Scientist: Our antibody Fv covers a patch of strands and loops on the ricin B-type lectin domain of SNAI', a ribosome-inactivating protein from Sambucus nigra.

The target is: VEPLVTFIVGYEQMCLETNPGNNDVSLGDCSVKSASKVDQKWALYGDGTIRVNNDRSLCVTSEGKSSNEPIIILKCLGWANQRWVFNTDGTISNPDSKLVMHVDQNDVPLRKIILSHPSGTSNQQWIAS

The starting Fv is: VH: QVQLVQSGAEVKKPGASVKVSCKASGYSTLYWLINWVRQATGQGLEWMGWIYMGDGFTGYAQKFQGRVTMTRNTSISTAYMELSSLRSEDTAVYYCARLNALTSTDAFDYWGQGTTVTVSS VL: QSVLTQPPSVSAAPGQKVTISCSGSSSKFANLDVSWYQQLPGTAPKLLIYDNNKRASGIPDRFSGSKSGTSATLGITGLQTGDEADYYCGTFDVSGKPHAVFGGGTKLTVL

Predicted complex (target, then binder):
């Protein structure tokens, strides 16, 4: 079964991205003329992993299970902190921690992504497109 | 320079436990798995398990589940492997080796010098 | 416990070429990257090749690696007596519980 390859669009209509050569995840302008410097395409696997499309051995990972833990890219290791659910309420949750992907508004312009308690705010809203 | 330096040789009686250390230097250990691999005299390499230095999460080979415990102390960049209920078959050289969790590379690029553990009555 | 098959020994004369094979179960091995390790007598293993065909830092280009389907190969040209060692292939499989698997090892004799 082939994974769904998609952009993940979030806060202020920006795209989830990572740069080759580092392991940070942030938001960037969704680019129709994307340079090879960033990866904004993600492969959504049936096991709940969100993988870098250009390197499908690398997974979106929370560094821990508590609020404010950074979300980064690590090797896919089958860990519970690498499993995510796209919910009908627009959140992306980690079932093990019961926390959601959250854009840290205090980290502008980098727009760092962290785990957070569900809040109903726009910085926790995501669309796979 | 990257180095993994292991504790010295151990002689143990059957039924005892052994704890081997692996001190890392020359790199930041945070995003690395330390794997433990043993080798009996004249035999091949046998993987035992890994510990993720970032948060201490572990994965053990089925053969050692229940007898092995891997831990770490990040403040001194050291991983530990403890094997309990020792038997003569556990006589081997025990190696630590690192694997990068930040990249897709699936290889052990640096190994410790090995720790000889002898289990005899 | 090993799922990777290597010949138990190979030999060749100084200056010659040798290859060492490593094979695994068909579907799973085909999707794994292979690494190769040299173990000189009395020493720890040393990484030679990673990601099927990339040389580790400091490894001379007379060592090479390749992989095709269910088989991986380590090639050594210009054999030297110092190459006499045990050679292991290995994988690190993350498709389930992450674990490493090594081949049984190949003893290279330089005659």
């Amino acid at each position: 079964v082939e994974p769904l390859v998609t952009f993940i669009v979030g806060y202020e209509q920006m795209c989830l991205e990572t740069n080759p050569g580092n392991n940070d995840v942030s938001l960037g302008d969704c680019s129709v003329k994307s340079a090879s410097k960033v990866d904004q395409k993600w492969a959504l696997y049936g096991d709940g992993t969100i993988r870098v499309n250009n390197d499908r051995s690398l997974c979106v990972t929370s560094e821990g299970k508590s609020s404010n833990e950074p979300i980064i890219i690590l090797k896919c290791l089958g860990w519970a902190n690498q499993r995510w659910v796209f919910n009908t309420d627009g959140t992306i949750s980690n079932p093990d921690s019961k926390l959601v992907m959250h854009v840290d508004q205090n980290d502008v312009p980098l727009r760092k992504i962290i785990l957070s308690h569900p809040s109903g705010t726009s910085n926790q809203q995501w669309i796979a497109s | 320079q990257v180095q993994l330096v292991q504790s010295g040789a151990e002689v143990k009686k059957p039924g005892a436990s052994v704890k081997v250390s692996c001190k890392a230097s020359g790199y930041s250990t945070l995003y690395w798995l330390i794997n433990w691999v043993r080798q009996a005299t004249g035999q091949g390499l046998e993987w035992m398990g890994w510990i993720y230095m970032g948060d201490g999460f572990t994965g053990y080979a089925q053969k050692f589940q229940g007898r092995v415990t891997m831990t770490r102390n990040t403040s001194i960049s050291t991983a530990y492997m403890e094997l309990s209920s020792l038997r003569s078959e556990d006589t081997a050289v025990y190696y630590c080796a690192r694997l990068n969790a930040l990249t897709s590379t699936d290889a052990f690029d640096y190994w410790g010098q090995g720790t000889t553990v002898t289990v005899s009555s | 416990q090993s799922v990777l098959t290597q010949p138990p020994s190979v030999s060749a004369a100084p200056g010659q070429k040798v290859t060492i094979s490593c094979s695994g179960s068909s579907s799973k091995f085909a999707n794994l990257d292979v690494s190769w390790y040299q173990q000189l007598p009395g020493t720890a293993p040393k990484l030679l090749i990673y990601d099927n065909n990339k040389r580790a830092s400091g490894i001379p280009d007379r060592f090479s690696g390749s992989k095709s389907g269910t088989s991986a190969t380590l090639g050594i040209t210009g054999l030297q007596t110092g190459d006499e060692a045990d050679y292991y292939c290995g994988t690190f499989d993350v498709s389930g519980k992450p674990h490493a698997v090594f081949g049984g090892g190949t003893k290279l004799t330089v005659l």

How do they meet?

Colleague: Structures and binding effects alike are computed here, not measured. Numbering runs sequentially along each chain. VH CDR-H3 surrounds target K75 with backbone hydrogen bonds and a salt bridge, while CDR-H1 and CDR-H2 gather around target W79. VL P98 rests against target L77.

Scientist: What does VL V94→T do? That CDR-L3 valine only grazes target K75, C76 and L77.

Colleague: It probably weakens predicted binding, so the starting design remains our baseline, the best so far. Threonine packs against target K75, but VH Y31 loses contact with target I72, and VH W50 with target W79, which may explain the result.

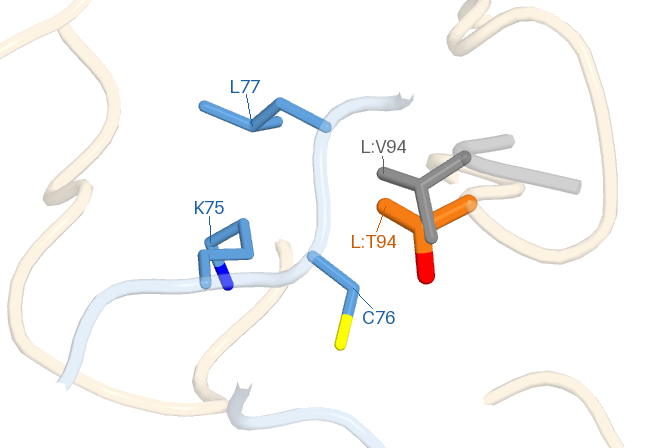
VL V94→T, with the old side chain gray, the new one orange, and target K75, C76 and L77 blue. In every panel, a dashed line is a polar contact in that particular model; the text follows the consensus of the predictions, so the two can differ.

Scientist: And VH S104→Y, in CDR-H3? The serine hydrogen-bonds to target D55 and touches target L58.

Colleague: This substitution is predicted to weaken binding greatly and is dropped. The Fv can no longer be placed reliably, perhaps because the ring needs too much room.

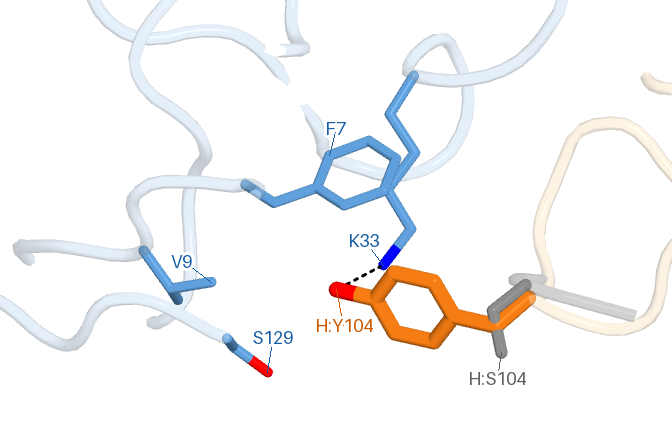
VH S104→Y, with the old binder laid onto the new pose, and target F7, V9, K33 and S129.

Scientist: What about VH Y52→W, where the CDR-H2 tyrosine lies against target W79?

Colleague: Predicted binding hardly changes, so tyrosine stays. Tryptophan meets the same partner, suggesting either aromatic ring serves.

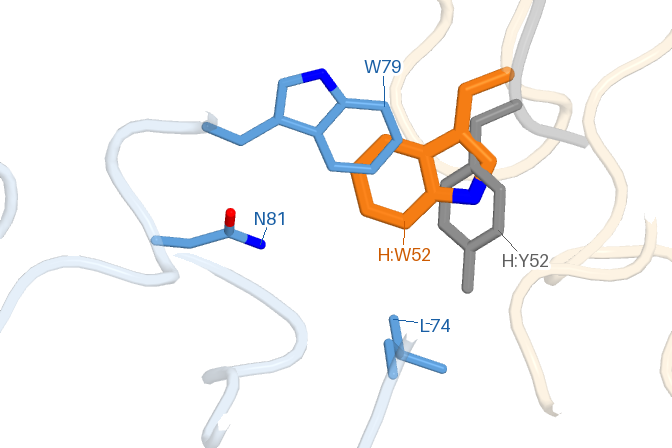
VH Y52→W beside target L74, W79 and N81.

Scientist: How does VH S104→N fare, replacing that serine beside target D55 and L58?

Colleague: Binding is predicted to weaken sharply, with no dependable pose, and serine stays. Asparagine can also hydrogen-bond, so its resemblance to tyrosine in outcome suggests size matters here.

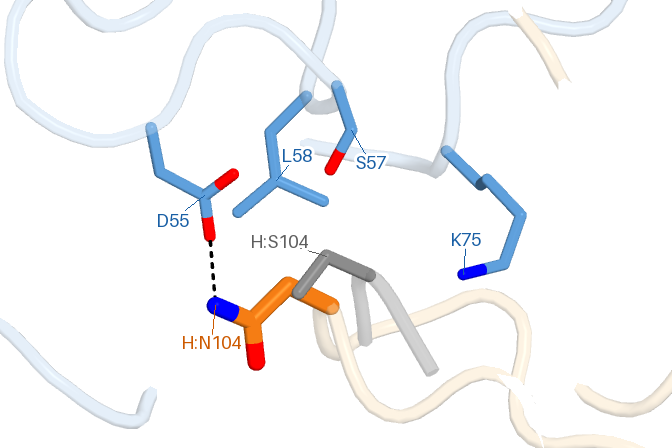
VH S104→N with target D55, S57, L58 and K75.

Scientist: Suppose a variant combines VH D55→L, F57→Y and T105→S. In CDR-H2, the aspartate has no steady contact and the phenylalanine touches target W79. The CDR-H3 threonine makes a backbone hydrogen bond to target K75.

Colleague: Together they are predicted to strengthen binding, and all three enter the baseline. Tyrosine and serine preserve the old contacts, leucine brushes target E63 and N81, and VH L33 gains target L77. Removing a negative charge near target E63 may help, but no substitution can be credited alone.

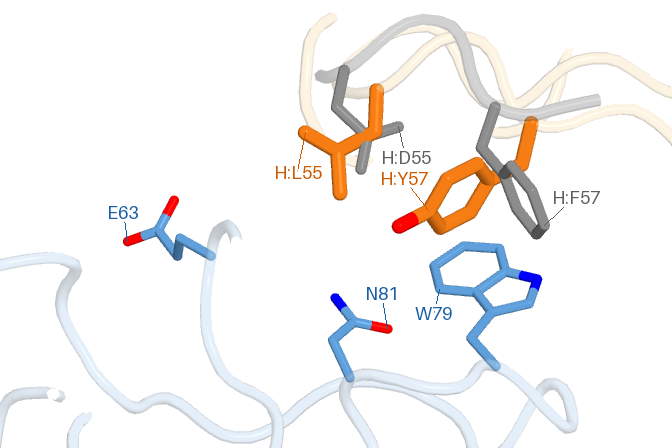
VH F57→Y and D55→L with target E63, W79 and N81.

Scientist: What of VL D33→G? This CDR-L1 aspartate has no consistent target partner.

Colleague: Modelled binding is about the same, and the baseline stands. Glycine makes no steady contact either, which probably explains the indifference despite some shifts in VH contacts.

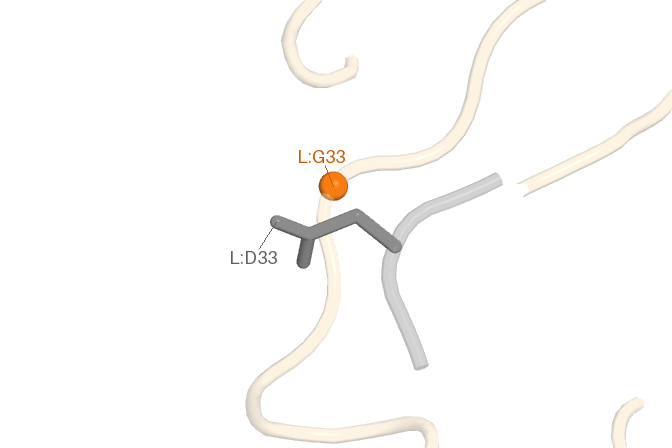
VL D33→G, with no target residue near enough to draw.

Scientist: And VH A101→D? The CDR-H3 alanine pairs its backbone with that of target K75.

Colleague: The prediction is much weaker binding, so aspartate is discarded. No trustworthy pose emerges. Although the target lysine is nearby, burying a charge beside hydrophobic target L74 and L77 may be costly.

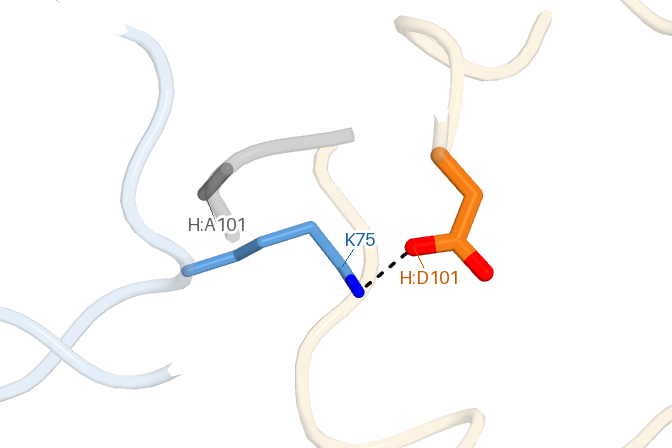
VH A101→D and target K75, with the old binder superposed on the new pose.

Scientist: What happens with VH Y31→H in CDR-H1? The tyrosine hydrogen-bonds to target E63 and packs against it and target I72.

Colleague: Histidine is predicted to strengthen binding and joins the baseline. It keeps the hydrogen bond and now leans on target L74. The smaller ring may fit more comfortably while still reaching the carboxylate.

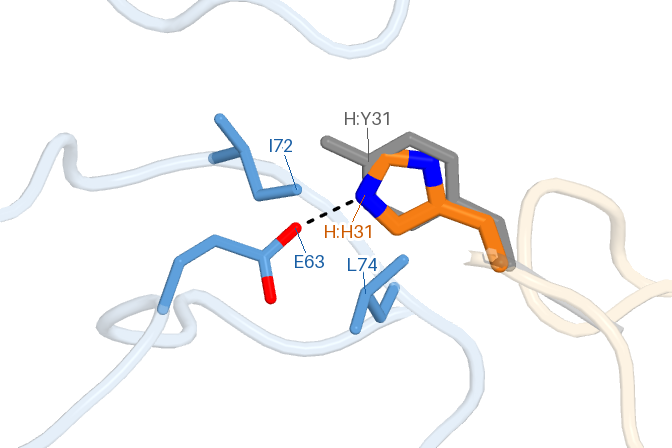
VH Y31→H with target E63, I72 and L74.

Scientist: How about VH L55→R, where leucine currently rests on target E63?

Colleague: That is predicted to weaken binding, so leucine remains. Arginine still touches target E63 and forms a salt bridge with target E69. However, VH L33 loses target W79, and VH S104 loses its backbone hydrogen bond to target K75. Those losses may outweigh the bridge and other new contacts.

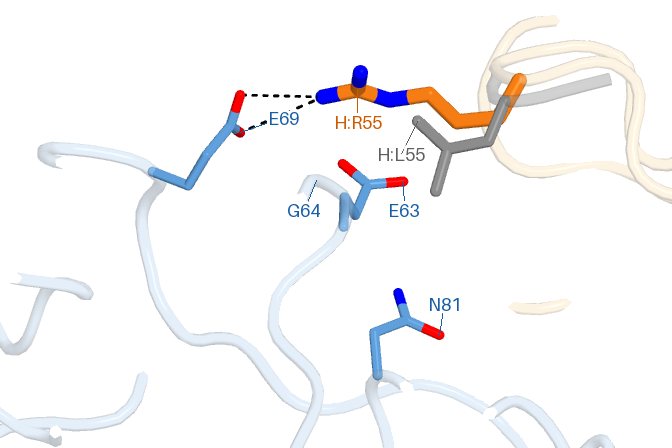
VH L55→R with target E63, G64, E69 and N81.

Scientist: Consider VH H31→N, L102→H and S104→F together. The histidine contacts target E63 and L74, the CDR-H3 leucine target N23 and L74, and the serine target D55 and K75.

Colleague: This variant is predicted to weaken binding severely and is set aside. Its pose is too uncertain to read contacts from. Phenylalanine is a suspect, given the earlier replacements of VH S104, but its effect isn't isolated.

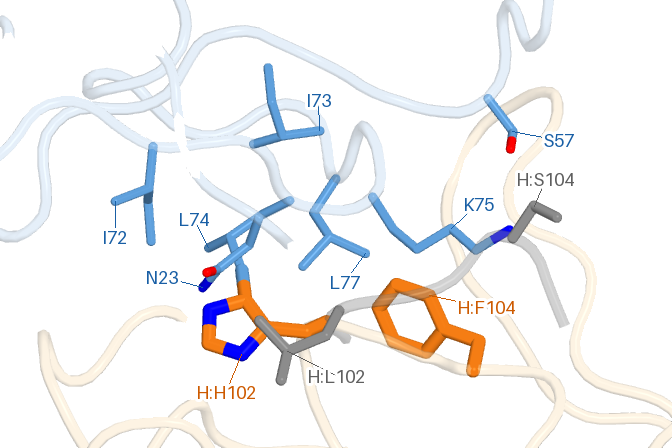
VH L102→H and S104→F with target residues including N23, S57, L74 and K75.

Scientist: What does VL V94→L do, given valine's faint contact with target K75, C76 and L77?

Colleague: It leaves predicted binding essentially level, and valine is retained. Leucine packs against target K75 while VH L33 loses target W79. As with threonine, closer contact here brings no evident benefit.

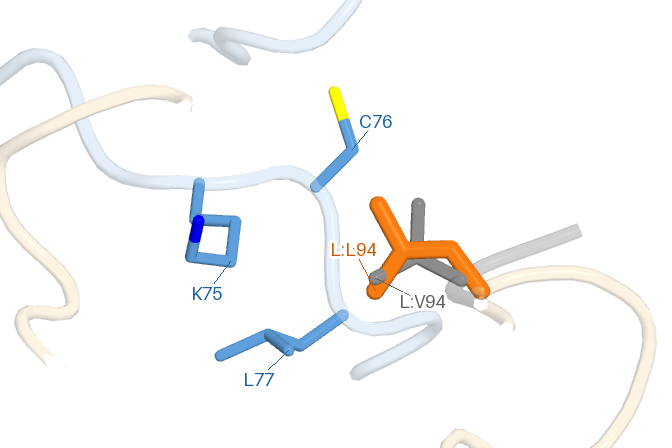
VL V94→L beside target K75, C76 and L77.

Scientist: And VH A101→V, at the alanine whose backbone bonds to target K75?

Colleague: Binding is predicted to strengthen, so valine is carried forward. It preserves that bond and adds packing against target L74 and L77, although VH L102 gives up target L74. A compact hydrophobic side chain plausibly suits these leucines better than aspartate's charge.

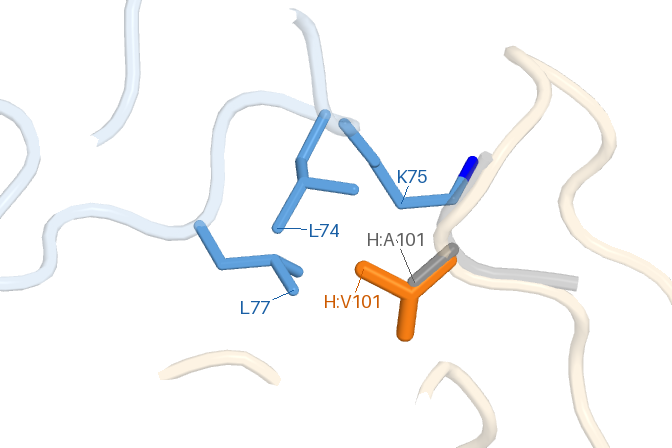
VH A101→V with target L74, K75 and L77.

Scientist: What about VH Y57→W? The tyrosine sits against target W79.

Colleague: Tryptophan is predicted to weaken binding and isn't kept. It touches both target W79 and N81, but VH L55 loses target E63. The larger ring may displace its neighbour.

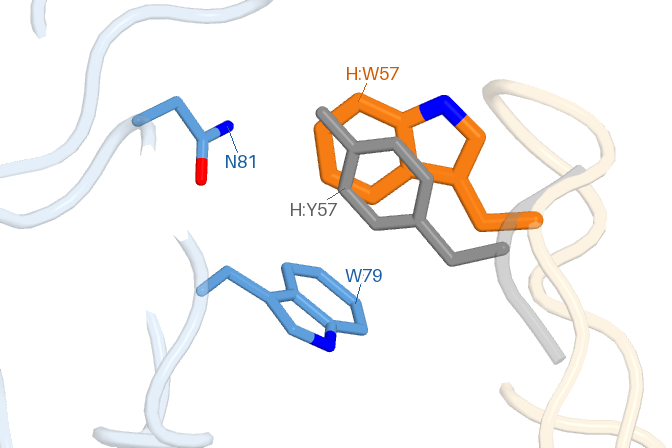
VH Y57→W beside target W79 and N81.

Scientist: And VL N31→S, at a CDR-L1 asparagine without lasting target contact?

Colleague: Little changes in predicted binding, so the baseline holds. Serine likewise finds no steady partner, probably because it lies too far away.

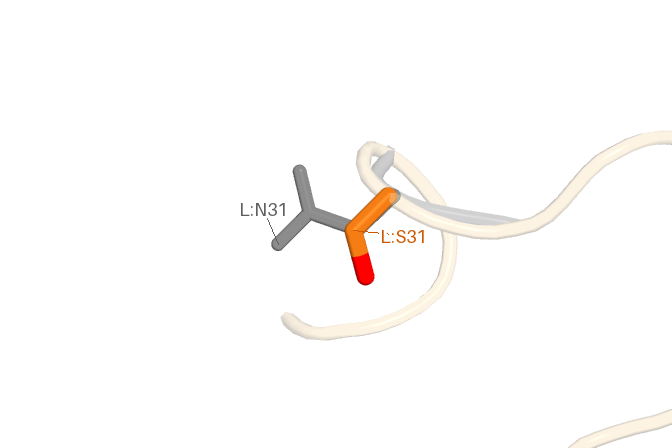
VL N31→S, with no target residue within drawing range.

Scientist: Which design is best overall?

Colleague: The one carrying VH Y31→H, D55→L, F57→Y, A101→V and T105→S, with VL unchanged. It is predicted to bind far more strongly than the start, and its interface is modelled with confidence.

Its sequence is: VH: QVQLVQSGAEVKKPGASVKVSCKASGYSTLHWLINWVRQATGQGLEWMGWIYMGLGYTGYAQKFQGRVTMTRNTSISTAYMELSSLRSEDTAVYYCARLNVLTSSDAFDYWGQGTTVTVSS VL: QSVLTQPPSVSAAPGQKVTISCSGSSSKFANLDVSWYQQLPGTAPKLLIYDNNKRASGIPDRFSGSKSGTSATLGITGLQTGDEADYYCGTFDVSGKPHAVFGGGTKLTVL

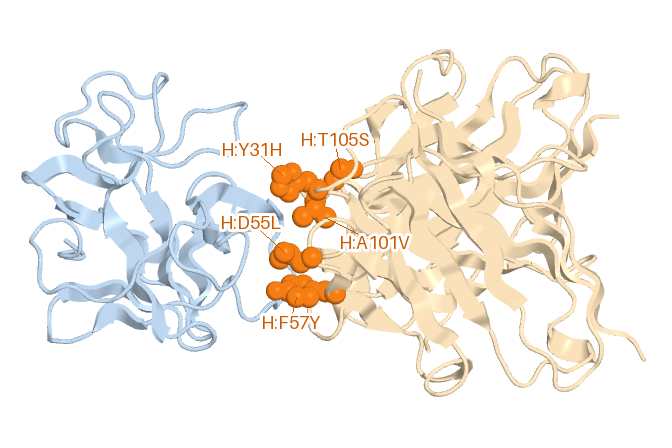
The final complex, with the target pale blue, the binder pale orange and the substituted side chains as orange spheres.

Scientist: So what does this target want from a binder?

Colleague: The predictions favor a CDR-H3 that holds target K75 through backbone hydrogen bonds from VH V101, T103, S104 and S105, packing from VH L99 and a salt bridge from VH D106, while VH L102 engages target N23. Around target W79, they favor the hydrophobic and aromatic group of VH L33, W50, Y52 and Y57.

They also prefer a compact hydrophobe at VH 101 for target L74 and L77, histidine at VH 31 to hydrogen-bond with target E63, and small serine at VH 104. They argue against enlarging that serine, and against aspartate at VH 101, arginine at VH 55 or tryptophan at VH 57. The VL substitutions tried offer no predicted gain.